# Mutating a nanobody against a RidA family protein

The target, a RidA family protein: MTVKLFTPPTLPKRGGYSQVCEVTSGKLILIAGQVPHDVNDKMVGEGSFEAQVEQVFRNLDAALKAAGGSMKSLVKIMNYCVASVSYEERMVYRTVRDRHVDTANPPVSTFIYVVRLAQPNWLFEMDAMAVIDG

The starting nanobody: QVQLQESGGGVVGPGGSLRLACAFSGRIPGISTMAWFRQTPGEERDFVAAILRRSGLASYGDFVEGRFTITRDNAKNTVNLQMNFLKPEDTADYYCAAHDKLEGPEGRQYWGQGTQVTVSS

Co-folded model of the target and the binder:
Amino acid sequence: MTVKLFTPPTLPKRGGYSQVCEVTSGKLILIAGQVPHDVNDKMVGEGSFEAQVEQVFRNLDAALKAAGGSMKSLVKIMNYCVASVSYEERMVYRTVRDRHVDTANPPVSTFIYVVRLAQPNWLFEMDAMAVIDG
Amino acid sequence: QVQLQESGGGVVGPGGSLRLACAFSGRIPGISTMAWFRQTPGEERDFVAAILRRSGLASYGDFVEGRFTITRDNAKNTVNLQMNFLKPEDTADYYCAAHDKLEGPEGRQYWGQGTQVTVSS
């Protein structure tokens, strides 16, 4: 098996992500931080956390396809969210995530709050790793 | 500046259903999210469900396991929690919450006074 995503019995089971990813072979794909801009570099979803998360996932899908993969190729995502996003909005992020990622074998995940992102109107950014040829 | 009032709590047998309602009044335009939390004595408040006011997109705590549904009615300024297949471990004080994004740099969370749900054998 090229990629094994699992939660060992020594760690808590969490909804929507795996605790561990073991990779033994395949092409490692590193994906730069995706931001809420479209292909023409236009801001999408200004003032809307939900809309920005949706655009960031669309950009991730585009990057994965360009590398010859899909959302099923994801092994890790790193989520960066600005402090002005409420706890409840962050919880609704999980619903958006689950419409995009492979929920049967979800990637490992980190979600943190940051002081700010590179542009003042960005509420969310995500980088990722994928493995192709599994 | 935002007042929340819960209703619909009560006593029900295992497997039963209850519908909680929460009405907001005051400065509504800044409210971005509405939510339900619960608390048993001596424990931290647990997240039950949240809904975005504008889009209606919702999320639930893991323990809900598809048994509860949060809805909102923006015309009536209400949020509701339909609770089905209730278990004794769902016994708690249930609190409505609303977040006003326009109050300060991180917004402000408002809480209701709570409504008791008891699931008794």

Residues are numbered sequentially along each chain, without an antibody numbering scheme. All structures and outcomes were computed, and none was tested experimentally.

The site was largely helical. The target offered acidic side chains at Glu50, Glu88 and Glu89, and hydrophobic surface at Tyr87, Met91 and Val92. The binder's framework residues Phe37 and Phe47 lay against target Tyr87, its CDR2 ran past target Glu50, Val92 and Thr95, and its CDR3 reached target Ser86, Glu88 and Glu89.

Each mutant was made from, and compared with, the reference: the best binder design so far, initially the starting nanobody.

## 1. Ala50Leu and Ser59Leu

The Ala50Leu and Ser59Leu mutant ranked far lower than the reference. Binder Ala50 had rested against target Glu88, while binder Ser59 had touched target Val92 and hydrogen-bonded to target Arg94 and the Met91 backbone. The mutant could not be placed reliably on the target, perhaps because leucine crowded these close contacts.

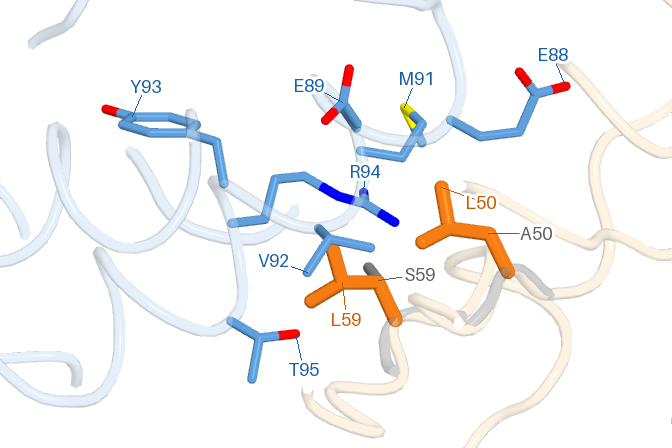
Ser59Leu and Ala50Leu on the reference pose near target Glu88, Met91 and Arg94, with old side chains gray, new ones orange and target residues blue. Here and below, any dashes link polar atoms that lie close in one sampled model; the text goes by what most predictions agree on, which may be fewer bonds.

## 2. Ala35Glu and Leu57Phe

Ala35Glu with Leu57Phe was predicted to be very harmful. Binder Ala35 had grazed target Glu88, and binder Leu57 had lain against target Glu50, Val92 and Thr95. No dependable complex emerged, but charge repulsion at position 35 and a bulky ring at 57 were both plausible causes.

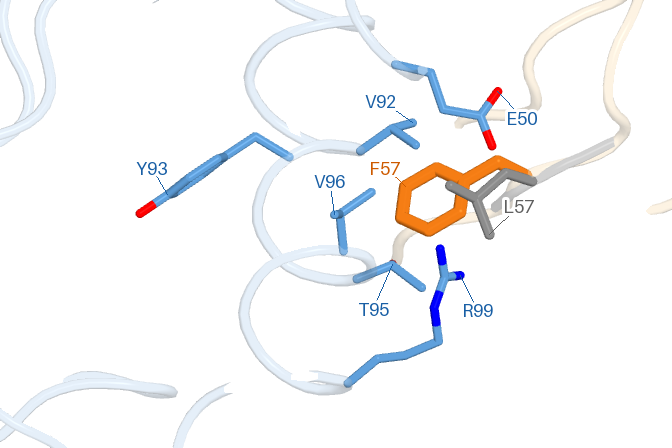
Leu57Phe on the reference pose, beside target Glu50, Val92 and Thr95.

## 3. Ala35Ser and His99Leu

With Ala35Ser and His99Leu, the modelled interaction became much weaker. Binder Ala35 had sat at the edge of target Glu88, and binder His99 against target Ser86. Leucine may have suited this polar patch poorly, although the mutant's placement was too uncertain to tell.

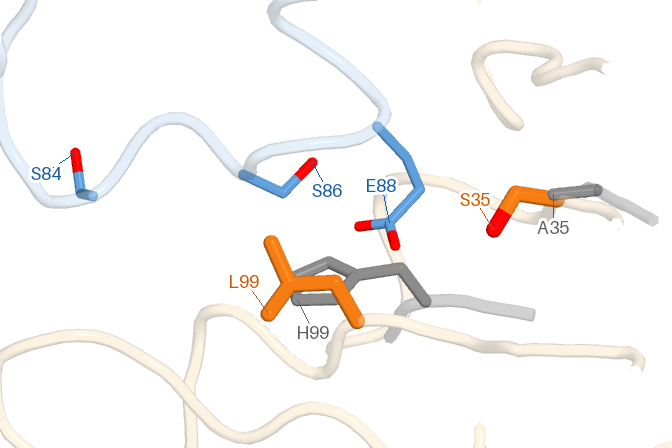
His99Leu and Ala35Ser with target Ser84, Ser86 and Glu88.

## 4. Ala58Tyr and Ser59Arg

Ala58Tyr and Ser59Arg were expected to give a much weaker binder. Binder Ala58 had hydrogen-bonded to target Thr95 through its backbone, which tyrosine could in principle also do. Arginine may have been too long for serine's place beside target Met91, but there was no trustworthy structure to confirm this.

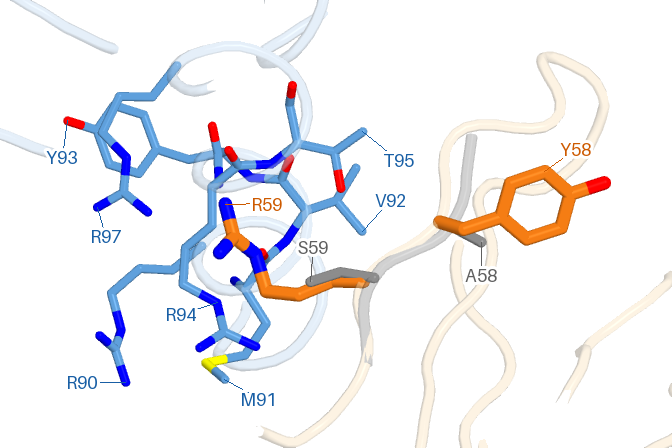
Ser59Arg and Ala58Tyr on the reference pose, near target Met91, Arg94 and Thr95.

## 5. Ala58Phe and Ser59Gln

Combining Ala58Phe with Ser59Gln ranked far lower, and the binding geometry was unresolved. Glutamine can form hydrogen bonds, but its extra length may have prevented it from copying serine's bonds to target Met91 and Arg94. The ring at binder position 58 could equally have contributed.

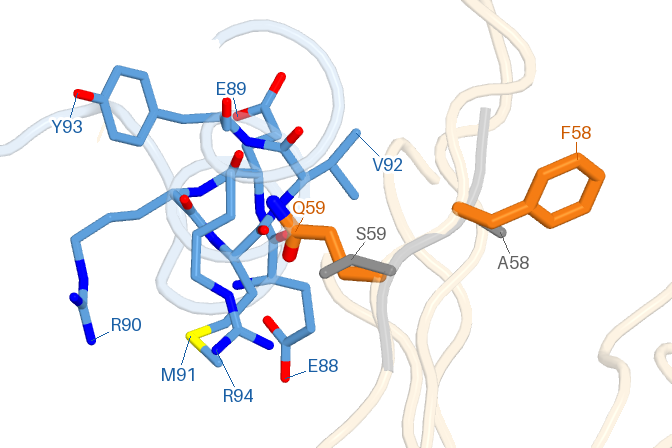
Ser59Gln and Ala58Phe on the reference pose, near target Met91, Val92 and Arg94.

## 6. Ser59Phe and Gln109His

Ser59Phe and Gln109His greatly weakened the modelled interaction, leaving no credible arrangement of the complex. Phenylalanine again put bulk where serine had approached target Met91. Histidine may also have failed to reproduce the hydrogen bond from binder Gln109 to target Glu88.

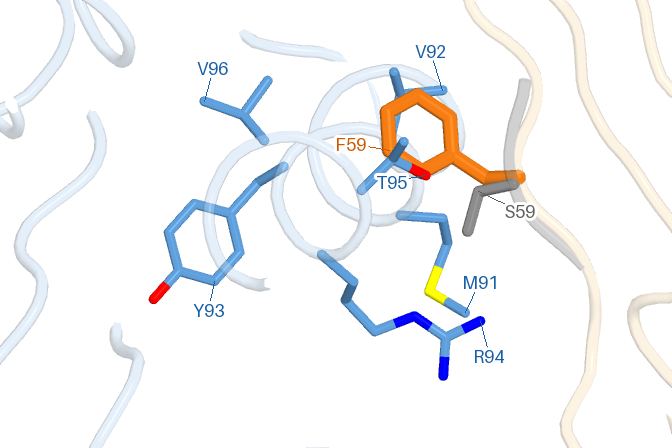
Ser59Phe on the reference pose, beside target Met91, Val92 and Arg94.

## 7. Ser55Arg and His99Val

The pair Ser55Arg and His99Val was predicted to be strongly harmful. Binder Ser55 had hydrogen-bonded to target Glu50, and binder His99 had contacted target Ser86. The new contacts could not be determined, but offering a positive charge to a nearby glutamate was not enough in this combination.

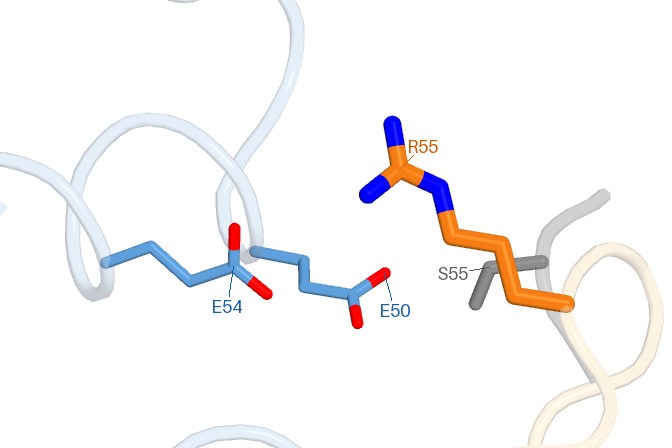
Ser55Arg with target Glu50 and Glu54.

## 8. Ala35Val and Leu57Ile

The mutant carrying Ala35Val and Leu57Ile ranked far lower and could not be positioned with confidence. Both new side chains branch close to the backbone. That shape may have disturbed the fit of binder position 35 near target Glu88, or of position 57 against target Val92 and Thr95.

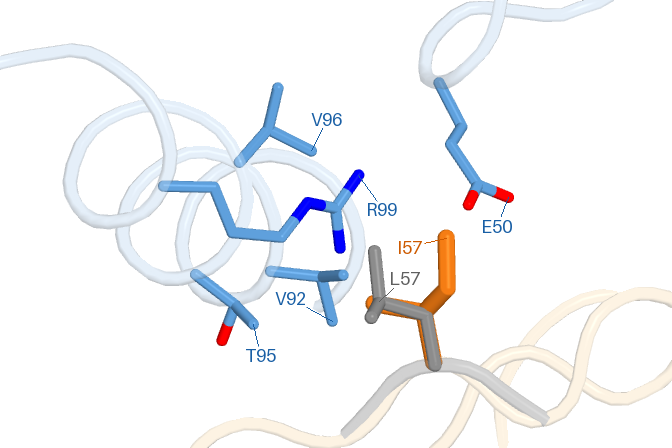
Leu57Ile on the reference pose, beside target Glu50, Val92 and Thr95.

## 9. Leu52Ile and Ser55Glu

Leu52Ile plus Ser55Glu was expected to make a far weaker binder. Binder Leu52 had nestled against target Glu50, Glu89 and Val92. Glutamate at binder position 55 replaced a hydrogen-bond partner of target Glu50 with a like charge. Repulsion was therefore plausible, though no reliable structure showed it.

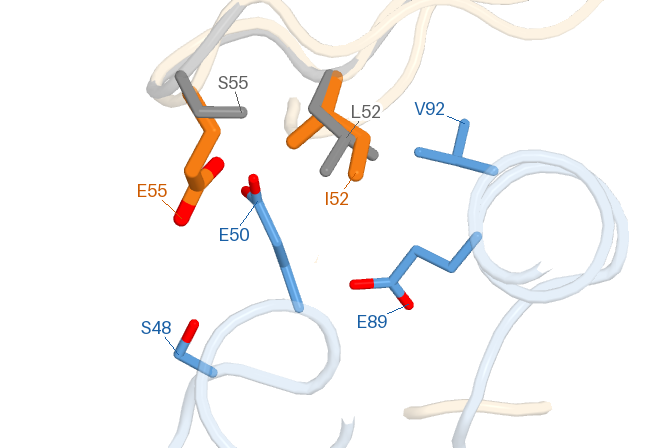
Leu52Ile and Ser55Glu on the reference pose, near target Glu50, Glu89 and Val92.

## 10. Ala35Pro and Lys101Arg

After Ala35Pro and Lys101Arg, the modelled interaction was much weaker and its geometry uncertain. Binder Lys101 had formed a salt bridge with target Glu89, and arginine kept the charge while changing the shape. Proline, which lacks a backbone hydrogen-bond donor, may have distorted the binder strand near target Glu88.

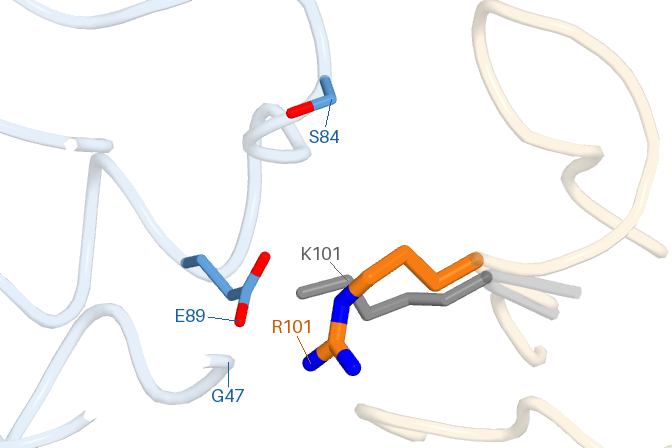
Lys101Arg on the reference pose, near target Gly47, Ser84 and Glu89.

## 11. Leu57Thr and Gln109Arg

The Leu57Thr and Gln109Arg mutant ranked higher and became the reference. Binder Thr57 kept leucine's packing against target Glu50, Val92 and Thr95, and added a hydrogen bond to that glutamate. Binder Arg109 replaced a hydrogen bond to target Glu88 with a salt bridge. Both mutations appeared to complement the acidic surface, but their contributions could not be separated.

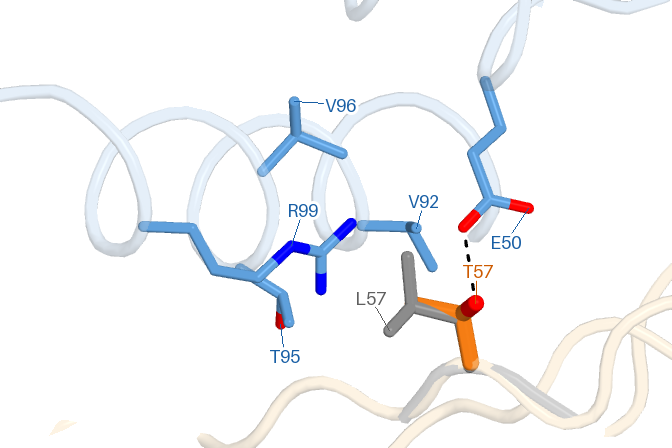
Leu57Thr with target Glu50, Val92 and Thr95.

## 12. Pro29Asp and Thr33Ser

Pro29Asp with Thr33Ser was predicted to be helpful, and both were carried into the new reference. Binder position 29 had no persistent target contact before or after, and Ser33 lay against target Glu88 as threonine had. Elsewhere, binder Phe37 lost contact with target Glu88, and binder Lys101 lost a hydrogen bond to the backbone of target Gly47. These contacts did not explain the gain.

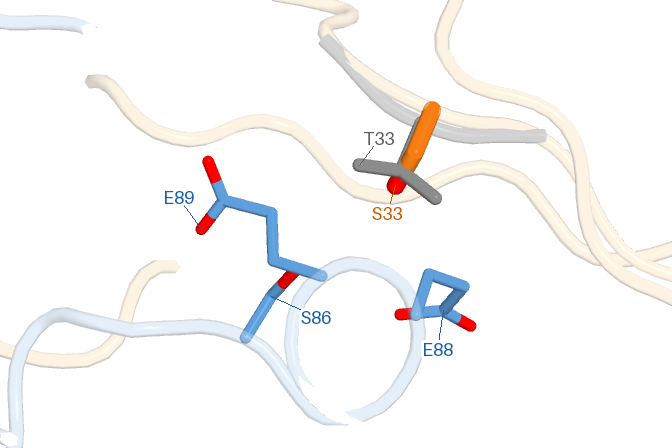
Thr33Ser with target Ser86, Glu88 and Glu89.

## 13. Lys101His and Glu106Trp

Lys101His and Glu106Trp made the modelled interaction far weaker, with no well-defined complex. Histidine is mostly neutral, so it probably could not sustain lysine's salt bridge to target Glu89. Tryptophan also added considerable bulk where binder Glu106 had touched target Ala83.

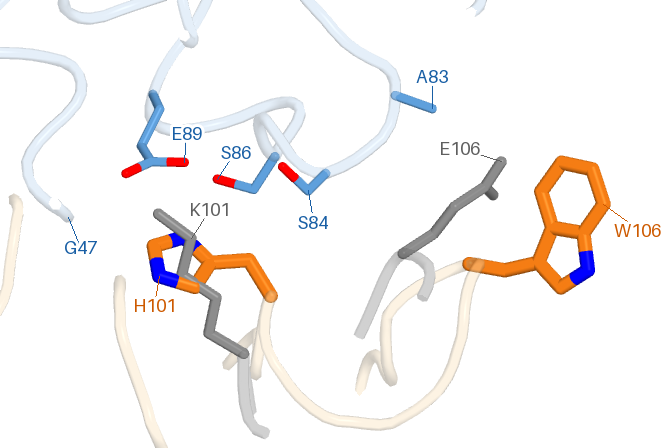
Lys101His and Glu106Trp on the reference pose, near target Ala83, Ser84 and Glu89.

## 14. Ser33Asp and Arg109Pro

With Ser33Asp and Arg109Pro, the nanobody was expected to be a much weaker binder. Both positions had contacted target Glu88. Although the new arrangement was unclear, the pair brought an acid toward that glutamate while removing its salt-bridge partner, a likely electrostatic penalty.

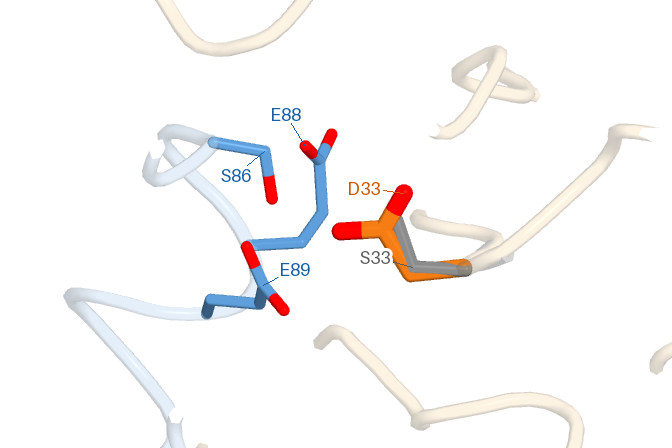
Ser33Asp on the reference pose, beside target Ser86, Glu88 and Glu89.

## 15. Ser33Leu and Thr57Leu

Together, Ser33Leu and Thr57Leu ranked far lower and yielded no convincing placement. Restoring leucine at binder position 57 removed the hydroxyl available to target Glu50. Leucine at binder position 33 may have been too large and nonpolar beside target Glu88.

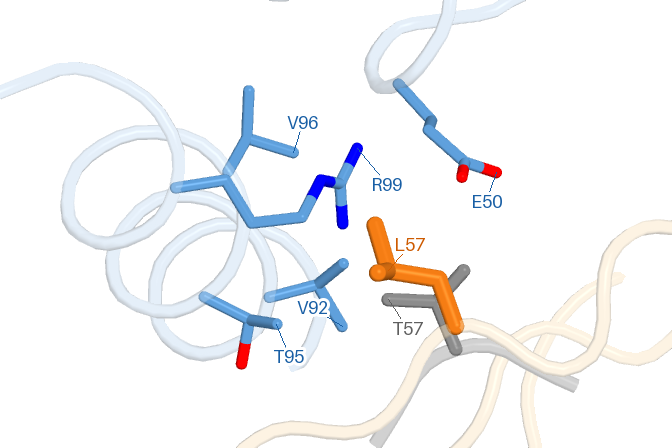
Thr57Leu with target Glu50, Val92 and Thr95.

## 16. Ser33Thr and Thr57Leu

The Ser33Thr and Thr57Leu mutant ranked lower. Binder Thr33 touched target Glu89 as well as Glu88, while binder Leu57 kept the packing but lost the hydrogen bond to target Glu50, a possible reason for the decline. This mutant differed from the previous one only at position 33, so its milder loss indicated that threonine was better tolerated there than leucine.

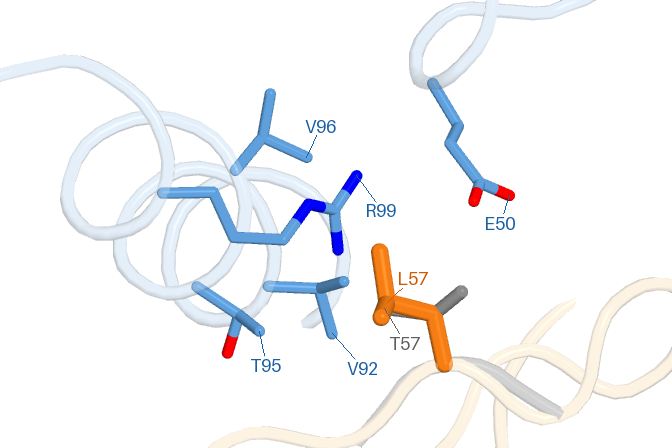
Thr57Leu among target Glu50, Val92, Thr95 and Arg99.

## 17. Ser33Thr and Arg109Asn

Ser33Thr alongside Arg109Asn was predicted to be very harmful. Binder Thr33 still rested on target Glu88, and binder Phe37 regained contact with it, but the short, neutral Asn109 hardly reached it. The salt bridge there disappeared, as did the one from binder Lys101 to target Glu89. The lost charge pairing probably outweighed the added packing.

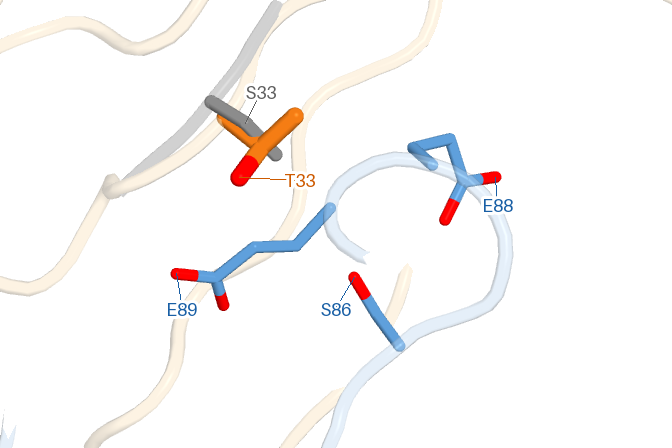
Ser33Thr with target Ser86, Glu88 and Glu89.

## 18. Ser59Ala and His99Arg

With Ser59Ala and His99Arg, the modelled interaction became stronger, and this mutant became the reference. Binder Ala59 gave up the hydrogen bond to the backbone of target Met91 but stayed against target Met91 and Val92. This suggested that small size mattered more there than the hydroxyl.

Binder Arg99 kept the contact with target Ser86 and added a salt bridge to target Glu88. That may have offset the packing lost between binder Ala35 and target Glu88, and between binder Leu52 and target Glu89, although neither mutation was tested alone.

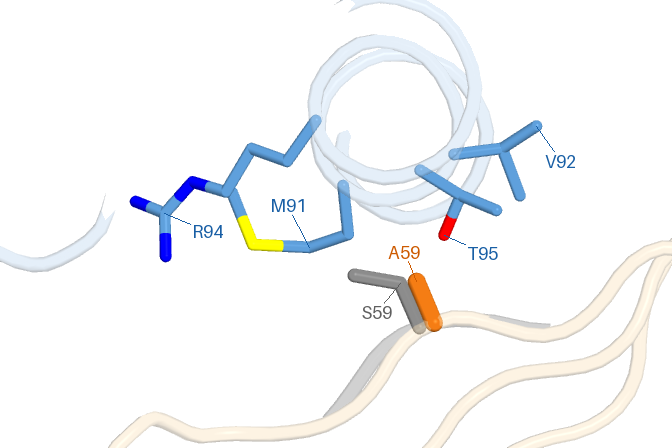
Ser59Ala with target Met91, Val92, Arg94 and Thr95.

## The final design and what the predictions favored

Mutant 18 was the best overall: QVQLQESGGGVVGPGGSLRLACAFSGRIDGISSMAWFRQTPGEERDFVAAILRRSGTAAYGDFVEGRFTITRDNAKNTVNLQMNFLKPEDTADYYCAARDKLEGPEGRRYWGQGTQVTVSS

It carried Pro29Asp, Thr33Ser, Leu57Thr, Ser59Ala, His99Arg and Gln109Arg. It ranked far higher than the starting nanobody, and its interface was predicted with confidence.

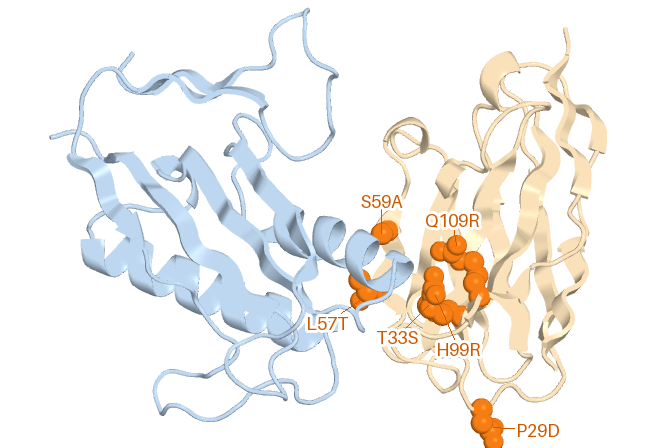
The final complex, with the target pale blue, the binder pale orange and side chains that differ from the start as orange spheres.

The predictions favored positive charge in CDR3, with binder Arg99 and Arg109 paired to target Glu88 and binder Lys101 to target Glu89. At target Glu50, they favored small hydroxyl-bearing partners, binder Ser55 and Thr57. Small side chains also suited binder position 33, against target Glu88, and position 59, against target Met91 and Val92. Binder Phe37 and Phe47 covered target Tyr87 but were never varied, while binder Ala50 and Leu52 supplied further packing and the Ala58 backbone bonded to target Thr95.

The predictions disfavored bulk at binder positions 33, 50, 58 and 59, acids facing the target's glutamates, replacement of binder Ala35, and loss of positive charge at binder positions 101 and 109. Because mutations came in pairs, most of these preferences remained inferences. Overall, the favored binder kept side chains small where the surfaces met closely, and answered the target's acids with hydroxyls and positive charges.